Side-chain replacements in a minibinder against PilT

The target is the twitching motility protein PilT from Bacillota.

Target sequence: MIKIIYGAKGSGKTKKIIEMANDSIAKELGDIVFIADTSRYIHEIKYQIRFTNTKESNIKSEDGFIGFIQGMQEANYDIRLFFIDGLARMIGKSIAEMKSCFDRLIQISNKTEATFVLTISEDYEKLPDFIKQFIDKKD

Starting binder sequence: MRIVSTFRKGDVRVAIVQVSKGEYLMVVSYRDRRTGRRDILVFAFEREEPIKPGDVFIIYVEGKRVDVHVN

Predicted starting complex, target first:
């Protein structure tokens, strides 16, 4: 499953995804990973969640991001939940340019039954159609 | 990108990922002795020569040396 937290810059998306990650600890039986492009808020994330900073790992491409996720899953099959903040900044591309990356992420999610929760810095009206499908799904 | 090698010794599990020519990630999963939870270390590295069977990488997990063997 892919879940999107969207909204313009300054709309509270980072606070929201941190709260969701911390709240998921009591509900999640598998391991939880938080992926970000900064360590600025690492102290707000509970120790039970594995925090990773992609700048420290030199991840700056779609292939690097996907390889990072698959490498983590290959090394730990118990990861069931990924929280990802700052994907566009991480890669240096707009989300609209990343359909292929999201297609690969869908395939990984379906194969591994992992859930991916991502922030996107756009108002709903400006989101690409391939992103809106993840938001409009009620079931 | 592709998974180049995997390695396991006890509670330490490693995946070596090639991101692009000469660019690699070593993703290390291990059980944290203090919490009992699985934790992750990630090392980005560059290498001119292809990684091949017989290569050995020395890493430290919680201060303990681990020799990662490529098969």
């Amino acid at each position: 499953m892919i879940k999107i937290i969207y909204g313009a810059k300054g709309s509270g998306k980072t606070k929201k995804i941190i709260e969701m990650a911390n709240d998921s600890i009591a509900k999640e039986l598998g391991d939880i990973v938080f992926i970000a492009d900064t360590s600025r808020y690492i102290h707000e994330i509970k120790y039970q969640i594995r925090f990773t900073n992609t700048k420290e790992s030199n991840i700056k491409s779609e292939d690097g991001f996907i390889g990072f996720i698959q490498g983590m899953q290959e090394a730990n099959y118990d990861i069931r939940l990924f929280f990802i903040d700052g994907l566009a900044r991480m890669i240096g591309k707009s989300i609209a340019e990343m359909k292929s990356c999201f297609d690969r992420l869908i395939q990984i999610s379906n194969k591994t039954e992992a859930t991916f929760v991502l922030t996107i810095s756009e108002d709903y009206e400006k989101l690409p159609d391939f992103i809106k499908q993840f938001i409009d799904k009620k079931d | 990108m592709r998974i180049v090698s995997t390695f396991r010794k006890g509670d330490v599990r490693v995946a070596i990922v090639q991101v692009s020519k000469g660019e690699y990630l070593m993703v290390v999963s291990y059980r944290d002795r203090r919490t009992g939870r699985r934790d992750i270390l990630v090392f980005a590295f560059e290498r001119e020569e292809p990684i091949k069977p017989g290569d050995v990488f020395i890493i430290y997990v919680e201060g303990k040396r681990v020799d990662v063997h490529v098969n």

Every structure and outcome we look at is a computed prediction, and none comes from an experiment.

1. We begin by changing binder arginine 38 to asparagine. Arg38, on the fourth strand, only grazes the target's Asp31 and Asn76. Introduced into this binder, the replacement is predicted to impair binding. The variant cannot be placed reliably, and those faint contacts hardly explain the loss. The starting design remains the running best.

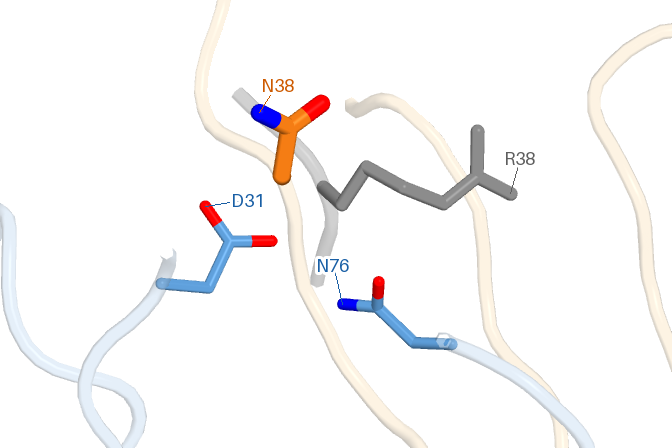
Arginine 38 to asparagine, laid onto the earlier pose, with the old side chain gray, the new one orange, and target Asp31 and Asn76 blue. These views use one predicted model apiece and draw its polar contacts as dashes; some don't hold up in repeat predictions, and the text doesn't count them.

2. On the binder's third strand, we change leucine 25 to isoleucine and valine 27 to tyrosine. Leu25 rests against target Ile59 and Phe68, and Val27 against Gly71 and Met72. In simulations, this design is predicted to bind far less favorably than the running best. No dependable pose emerges. Tyrosine may be too bulky against the target helix, but we cannot separate the two replacements.

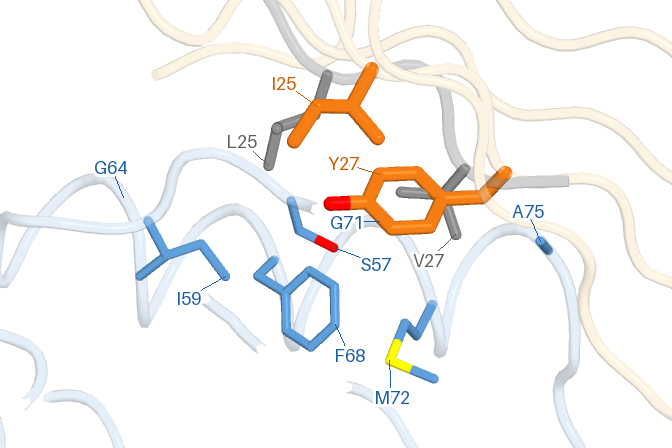
Leucine 25 to isoleucine and valine 27 to tyrosine, with target Ile59, Phe68, Gly71 and Met72.

3. Now take arginine 13 to tryptophan, on the binder's second strand, where Arg13 touches target Ala75. With tryptophan present, the binder's hold is expected to loosen. Its placement is uncertain, so we can only suppose that a rigid ring fits less easily than flexible arginine.

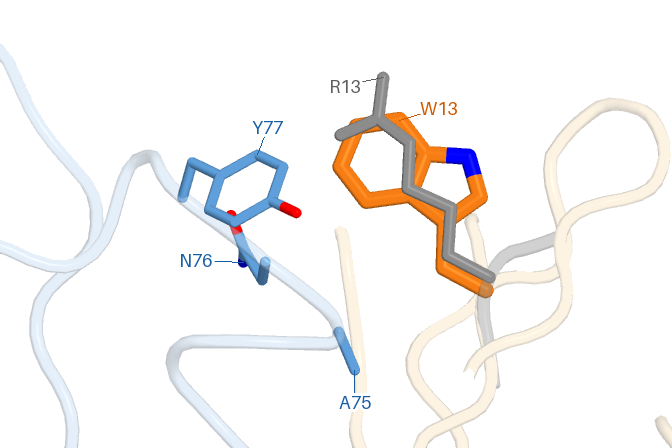
Arginine 13 to tryptophan, beside target Ala75, Asn76 and Tyr77.

4. This design changes methionine 1 to histidine and arginine 37 to lysine. Binder Met1 lies along target Asp63, Gly67 and Gln70, while binder Arg37 meets target Gln48. Together, the replacements are predicted to impair binding. We have no trustworthy pose to inspect, and either could be responsible.

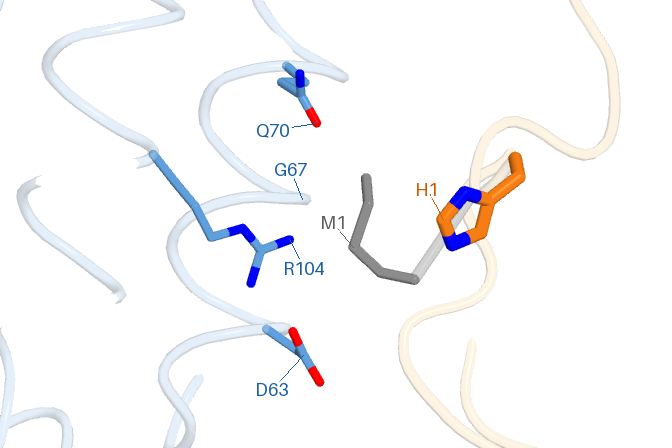
Methionine 1 to histidine, laid onto the earlier pose near target Asp63, Gly67 and Gln70.

5. Next is glutamate 48 to aspartate, at a binder loop position with no lasting target contact. In simulations, the variant is predicted to bind about as favorably as the running best. Asp48 also stays clear of the target and keeps the charge, which probably explains the tie. We keep the starting design.

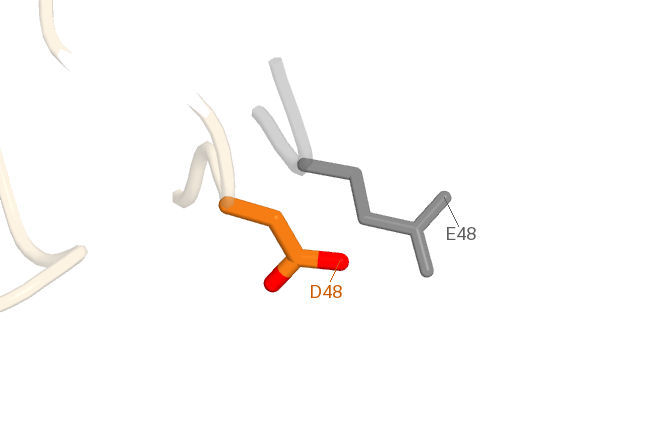
Glutamate 48 to aspartate, with no target residue close enough to draw.

6. Consider arginine 37 to phenylalanine, on the binder's fourth strand, where Arg37 leans on target Gln48. Provided phenylalanine is present, the predicted hold tightens. Phe37 keeps that contact and also reaches target Tyr47, so an uncharged ring seems to offer this loop a better packing surface. This design becomes the running best.

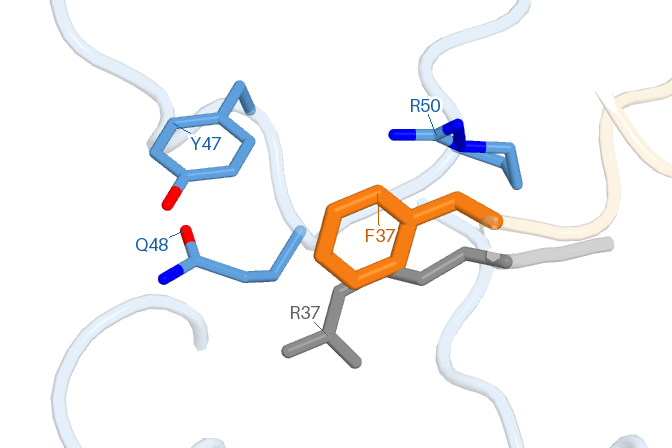
Arginine 37 to phenylalanine, with target Tyr47, Gln48 and Arg50.

7. On the binder's second strand, we change serine 20 to glutamate. Ser20 has no consistent partner on the target. The replacement is predicted to weaken binding. Glu20 merely brushes target Ser61, which does not explain the result, and serine stays.

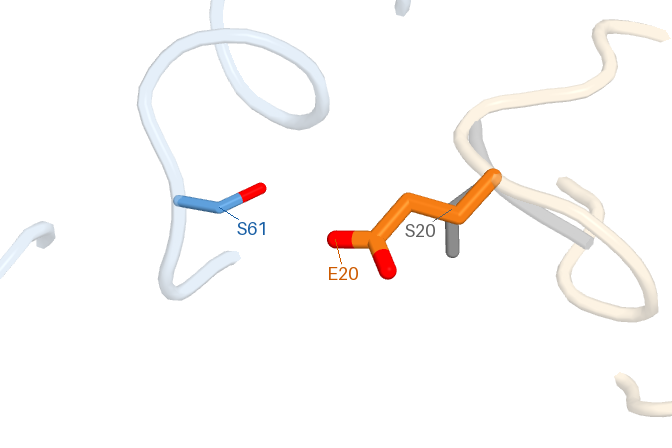
Serine 20 to glutamate, near target Ser61.

8. At the binder's amino terminus, we change methionine 1 to tyrosine. In the running best, Met1 touches target Ile66, Gly67 and Gln70. The modelled variant binds more favorably. Tyr1 retains those contacts, hydrogen-bonds to target Gln70, and lies against target Asp63, with a backbone hydrogen bond there too. Elsewhere, binder Ile40 gains target Ile79. Tyrosine's combination of a flat ring and a polar tip probably suits this helix, and we carry it forward with Phe37.

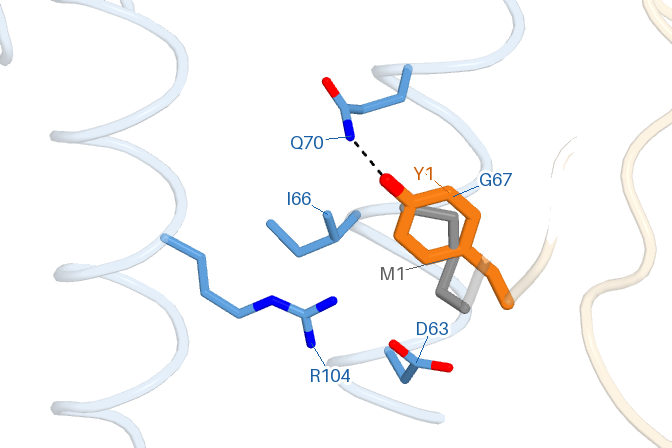
Methionine 1 to tyrosine, against target Asp63, Ile66, Gly67 and Gln70.

9. Now we change serine 29 to threonine. Ser29, on the binder's third strand, touches target Ala75 and hydrogen-bonds to its backbone. With threonine present, the hold is expected to loosen sharply. Thr29 preserves both interactions, but despite some new packing elsewhere, binder Tyr1 loses target Asp63, and binder Asp39 loses its salt bridge to target Arg50. The extra methyl group may shift how the whole binder sits.

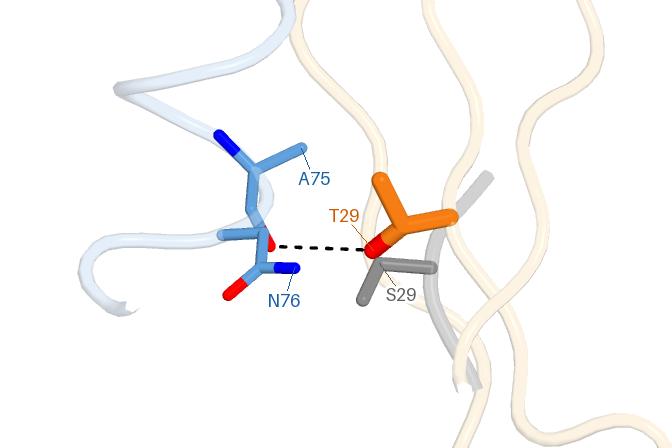
Serine 29 to threonine, beside target Ala75 and Asn76.

10. The next replacement is phenylalanine 37 to glutamate, where the binder's ring rests on target Gln48. Introduced here, it is predicted to impair binding severely. Glu37 brings a negative charge close to target Asp31, and binder Ile40 loses target Ile79. Repulsion between the acids probably compounds the loss of the ring.

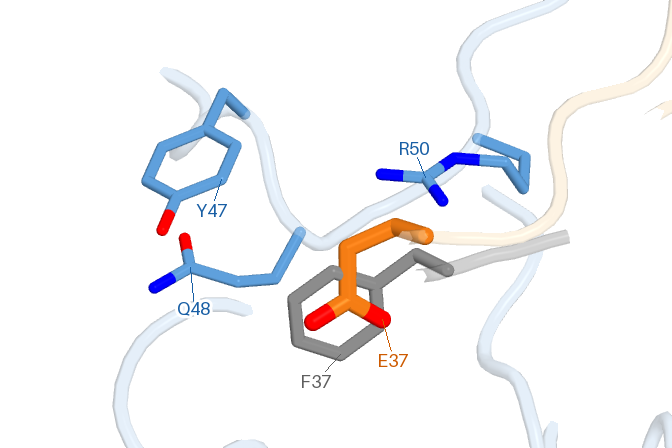
Phenylalanine 37 to glutamate, with target Tyr47, Gln48 and Arg50.

11. One position along, we change arginine 38 to tryptophan. Binder Arg38 currently contacts target Asn76. In simulations, this design is predicted to bind less favorably than the running best. Trp38 makes a backbone hydrogen bond with target Arg50, but the Asn76 contact disappears, as does that between binder Ile40 and target Ile79. The new bond apparently fails to make up for the lost packing.

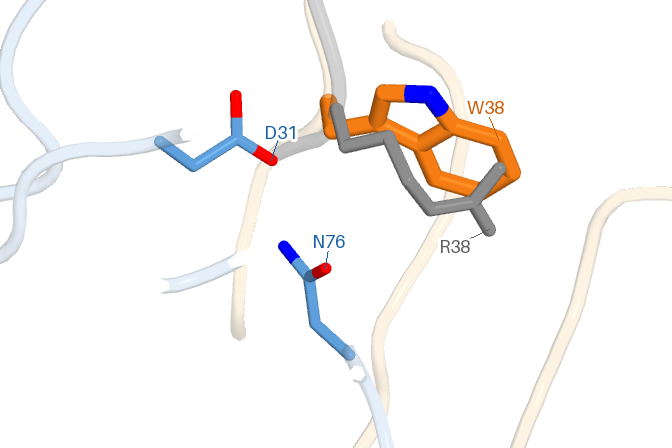
Arginine 38 to tryptophan, near target Asp31 and Asn76.

12. Here we pair aspartate 39 to glycine with valine 42 to leucine. Binder Asp39 forms the salt bridge with target Arg50, and binder Val42 sits against target Phe68. With both replacements present, the predicted hold loosens greatly. No convincing complex emerges. Glycine removes the charge and may destabilize the strand, while leucine may crowd Phe68, and either could account for the loss.

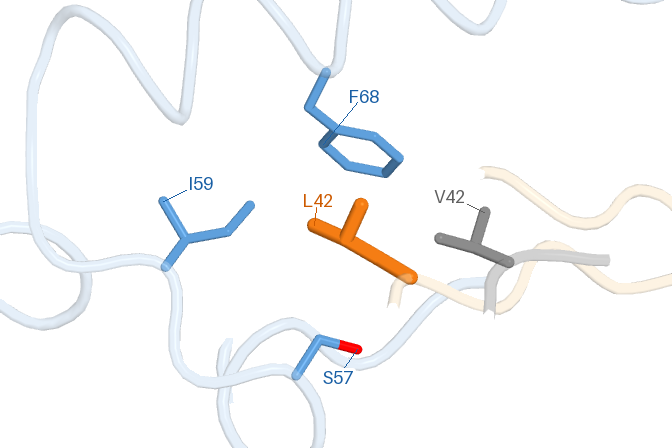
Valine 42 to leucine, with target Ser57, Ile59 and Phe68.

13. Staying on the binder's fourth strand, we change isoleucine 40 to phenylalanine. Ile40 nestles against target Met72 and Ile79. The replacement is predicted to impair binding heavily. Phe40 keeps both partners and adds target Arg50 and Asn76, but binder Tyr1 parts from target Asp63, and binder Ala44 from target Ser57. The ring may act as a wedge, gaining neighbors locally while lifting other parts of the interface.

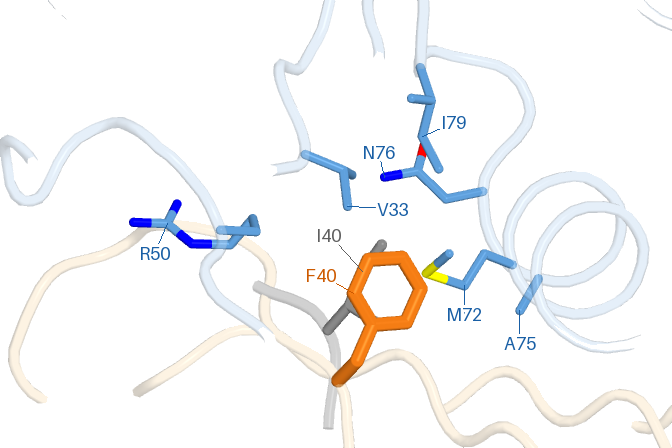
Isoleucine 40 to phenylalanine, among target Arg50, Met72, Asn76 and Ile79.

14. What about isoleucine 40 to threonine, at that same contact with target Met72 and Ile79? The variant's computed binding is less favorable than that of the running best. Thr40 only skims target Arg50, Met72 and Asn76, suggesting that a smaller, polar side chain underfills this largely hydrophobic site.

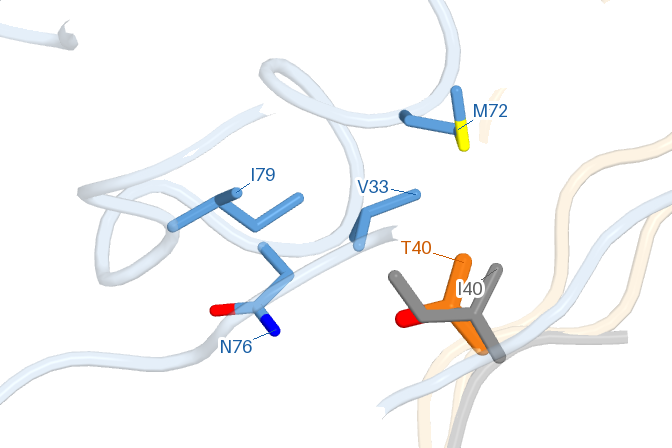
Isoleucine 40 to threonine, among target Val33, Met72, Asn76 and Ile79.

15. We turn to valine 19 to phenylalanine, on the binder's second strand, where Val19 covers target Gly64. With phenylalanine there, the hold is expected to loosen. Phe19 adds target Ile59, but binder Leu25 moves from that residue to target Ser57, and binder Ile40 loses target Ile79. The ring seems to win its contact by displacing a neighbor.

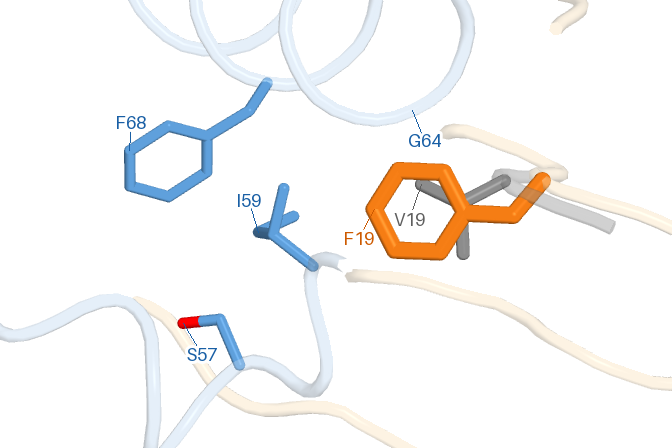
Valine 19 to phenylalanine, with target Ser57, Ile59, Gly64 and Phe68.

16. This design combines threonine 35 to phenylalanine with phenylalanine 37 to leucine. Thr35, in a binder loop, has no persistent target contact, while Phe37 touches target Gln48. Introduced together, they are predicted to impair binding. Phe35 finds no steady partner, and Leu37 meets target Tyr47 and Gln48. These contacts neither explain the loss nor tell us which replacement causes it.

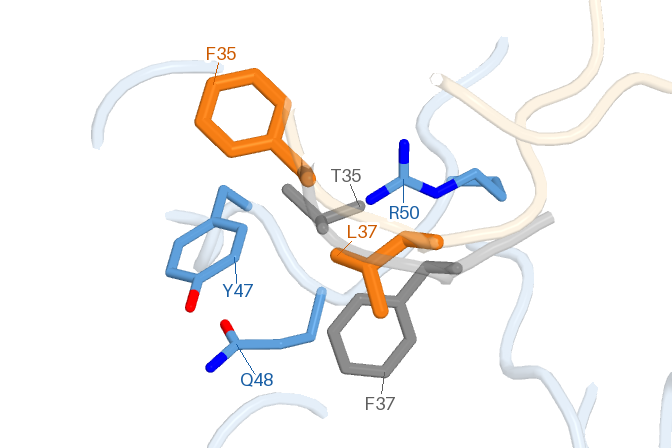
Threonine 35 to phenylalanine and phenylalanine 37 to leucine, with target Tyr47, Gln48 and Arg50.

17. Next comes alanine 15 to leucine. Ala15, on the binder's second strand, sits against target Gly71 and Glu74. In simulations, this variant is predicted to bind far less favorably than the running best. It has no reliable pose, but glycine lets a helix approach closely, so there is probably little room for more than a methyl group.

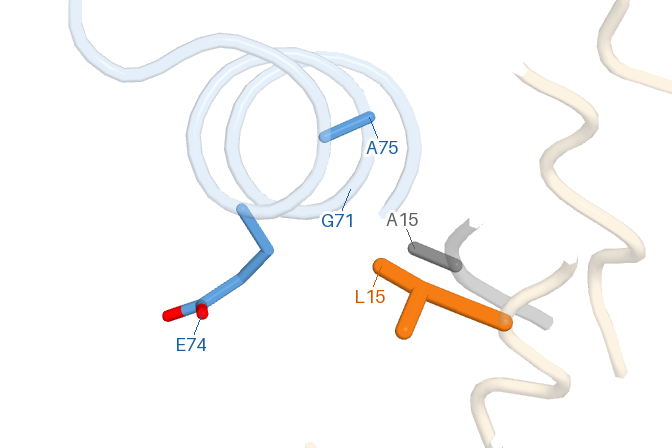
Alanine 15 to leucine, facing target Gly71, Glu74 and Ala75.

18. Now take alanine 44 to tyrosine, on the binder's fourth strand, where Ala44 touches target Ser57. Provided tyrosine is present, the predicted hold tightens. Tyr44 keeps that contact and extends to target Asn58, adding packing and a hydrogen bond. These gains likely outweigh binder Leu25 losing target Ile59. This design is now the running best.

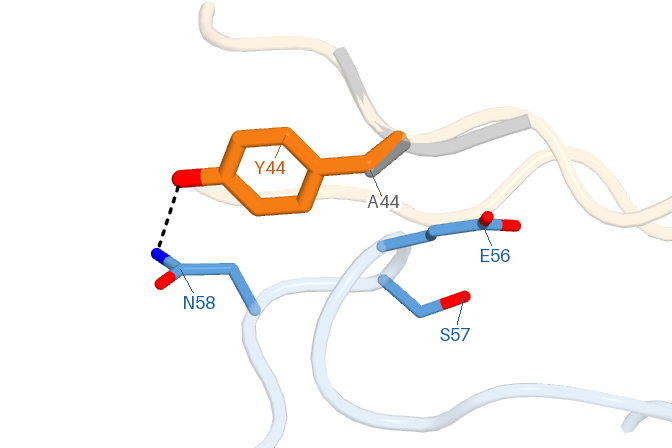
Alanine 44 to tyrosine, beside target Glu56, Ser57 and Asn58.

19. We combine phenylalanine 37 to leucine with isoleucine 40 to leucine. Binder Phe37 contacts target Tyr47 and Gln48, and binder Ile40 contacts target Met72 and Ile79. Introduced into this binder, the pair is predicted to improve binding. Leu37 keeps both partners, while Leu40 retains Met72 and trades Ile79 for target Arg50. Leucine's different branching may fit position 40 better, but neither replacement is tested alone, so we credit and keep them as a pair.

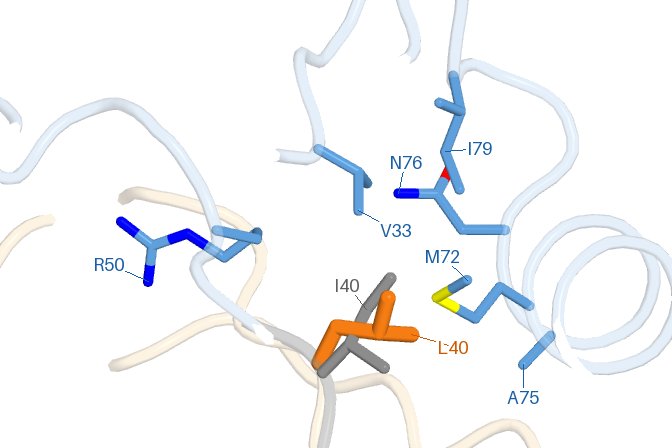
Isoleucine 40 to leucine, among target Val33, Arg50, Met72 and Ile79.

That design is the best overall, and its predicted binding is far more favorable than that of the start. It carries methionine 1 to tyrosine, arginine 37 to leucine, isoleucine 40 to leucine and alanine 44 to tyrosine.

Final binder sequence: YRIVSTFRKGDVRVAIVQVSKGEYLMVVSYRDRRTGLRDLLVFYFEREEPIKPGDVFIIYVEGKRVDVHVN

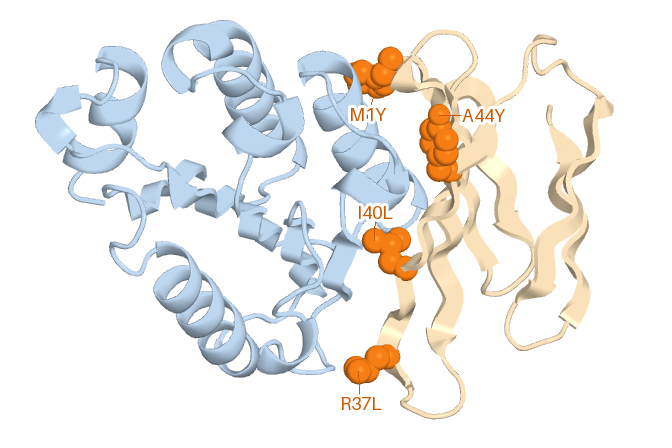
The final complex, with the target pale blue, the binder pale orange, and side chains that differ from the start as orange spheres.

So what does this target want? At the center, the predictions favor compact side chains against the target helix that runs through Gly64, Gly67 and Gly71. Binder Ala15, Val17, Val19 and Val27 provide that surface, Leu25 and Val42 cover target Phe68, and Ser29 bonds to the backbone of target Ala75. Binder position 40 does best with a medium aliphatic side chain against target Met72, next to Asp39 and its salt bridge to target Arg50.

Around this center, the predictions favor tyrosines that both pack and hydrogen-bond, at binder position 1 against target Asp63 and Gln70, and at 44 against target Asn58. They also favor a hydrophobic residue at binder position 37, facing target Tyr47 and Gln48, and keeping the binder's Arg13, Ser20 and Arg38.

They argue against extra bulk at binder positions 15, 19, 29 and possibly 27, an acid at 37, and either an aromatic ring or a small polar group at 40. A larger side chain can gain neighbors and still lower predicted binding, so judge each replacement by what happens across the whole interface.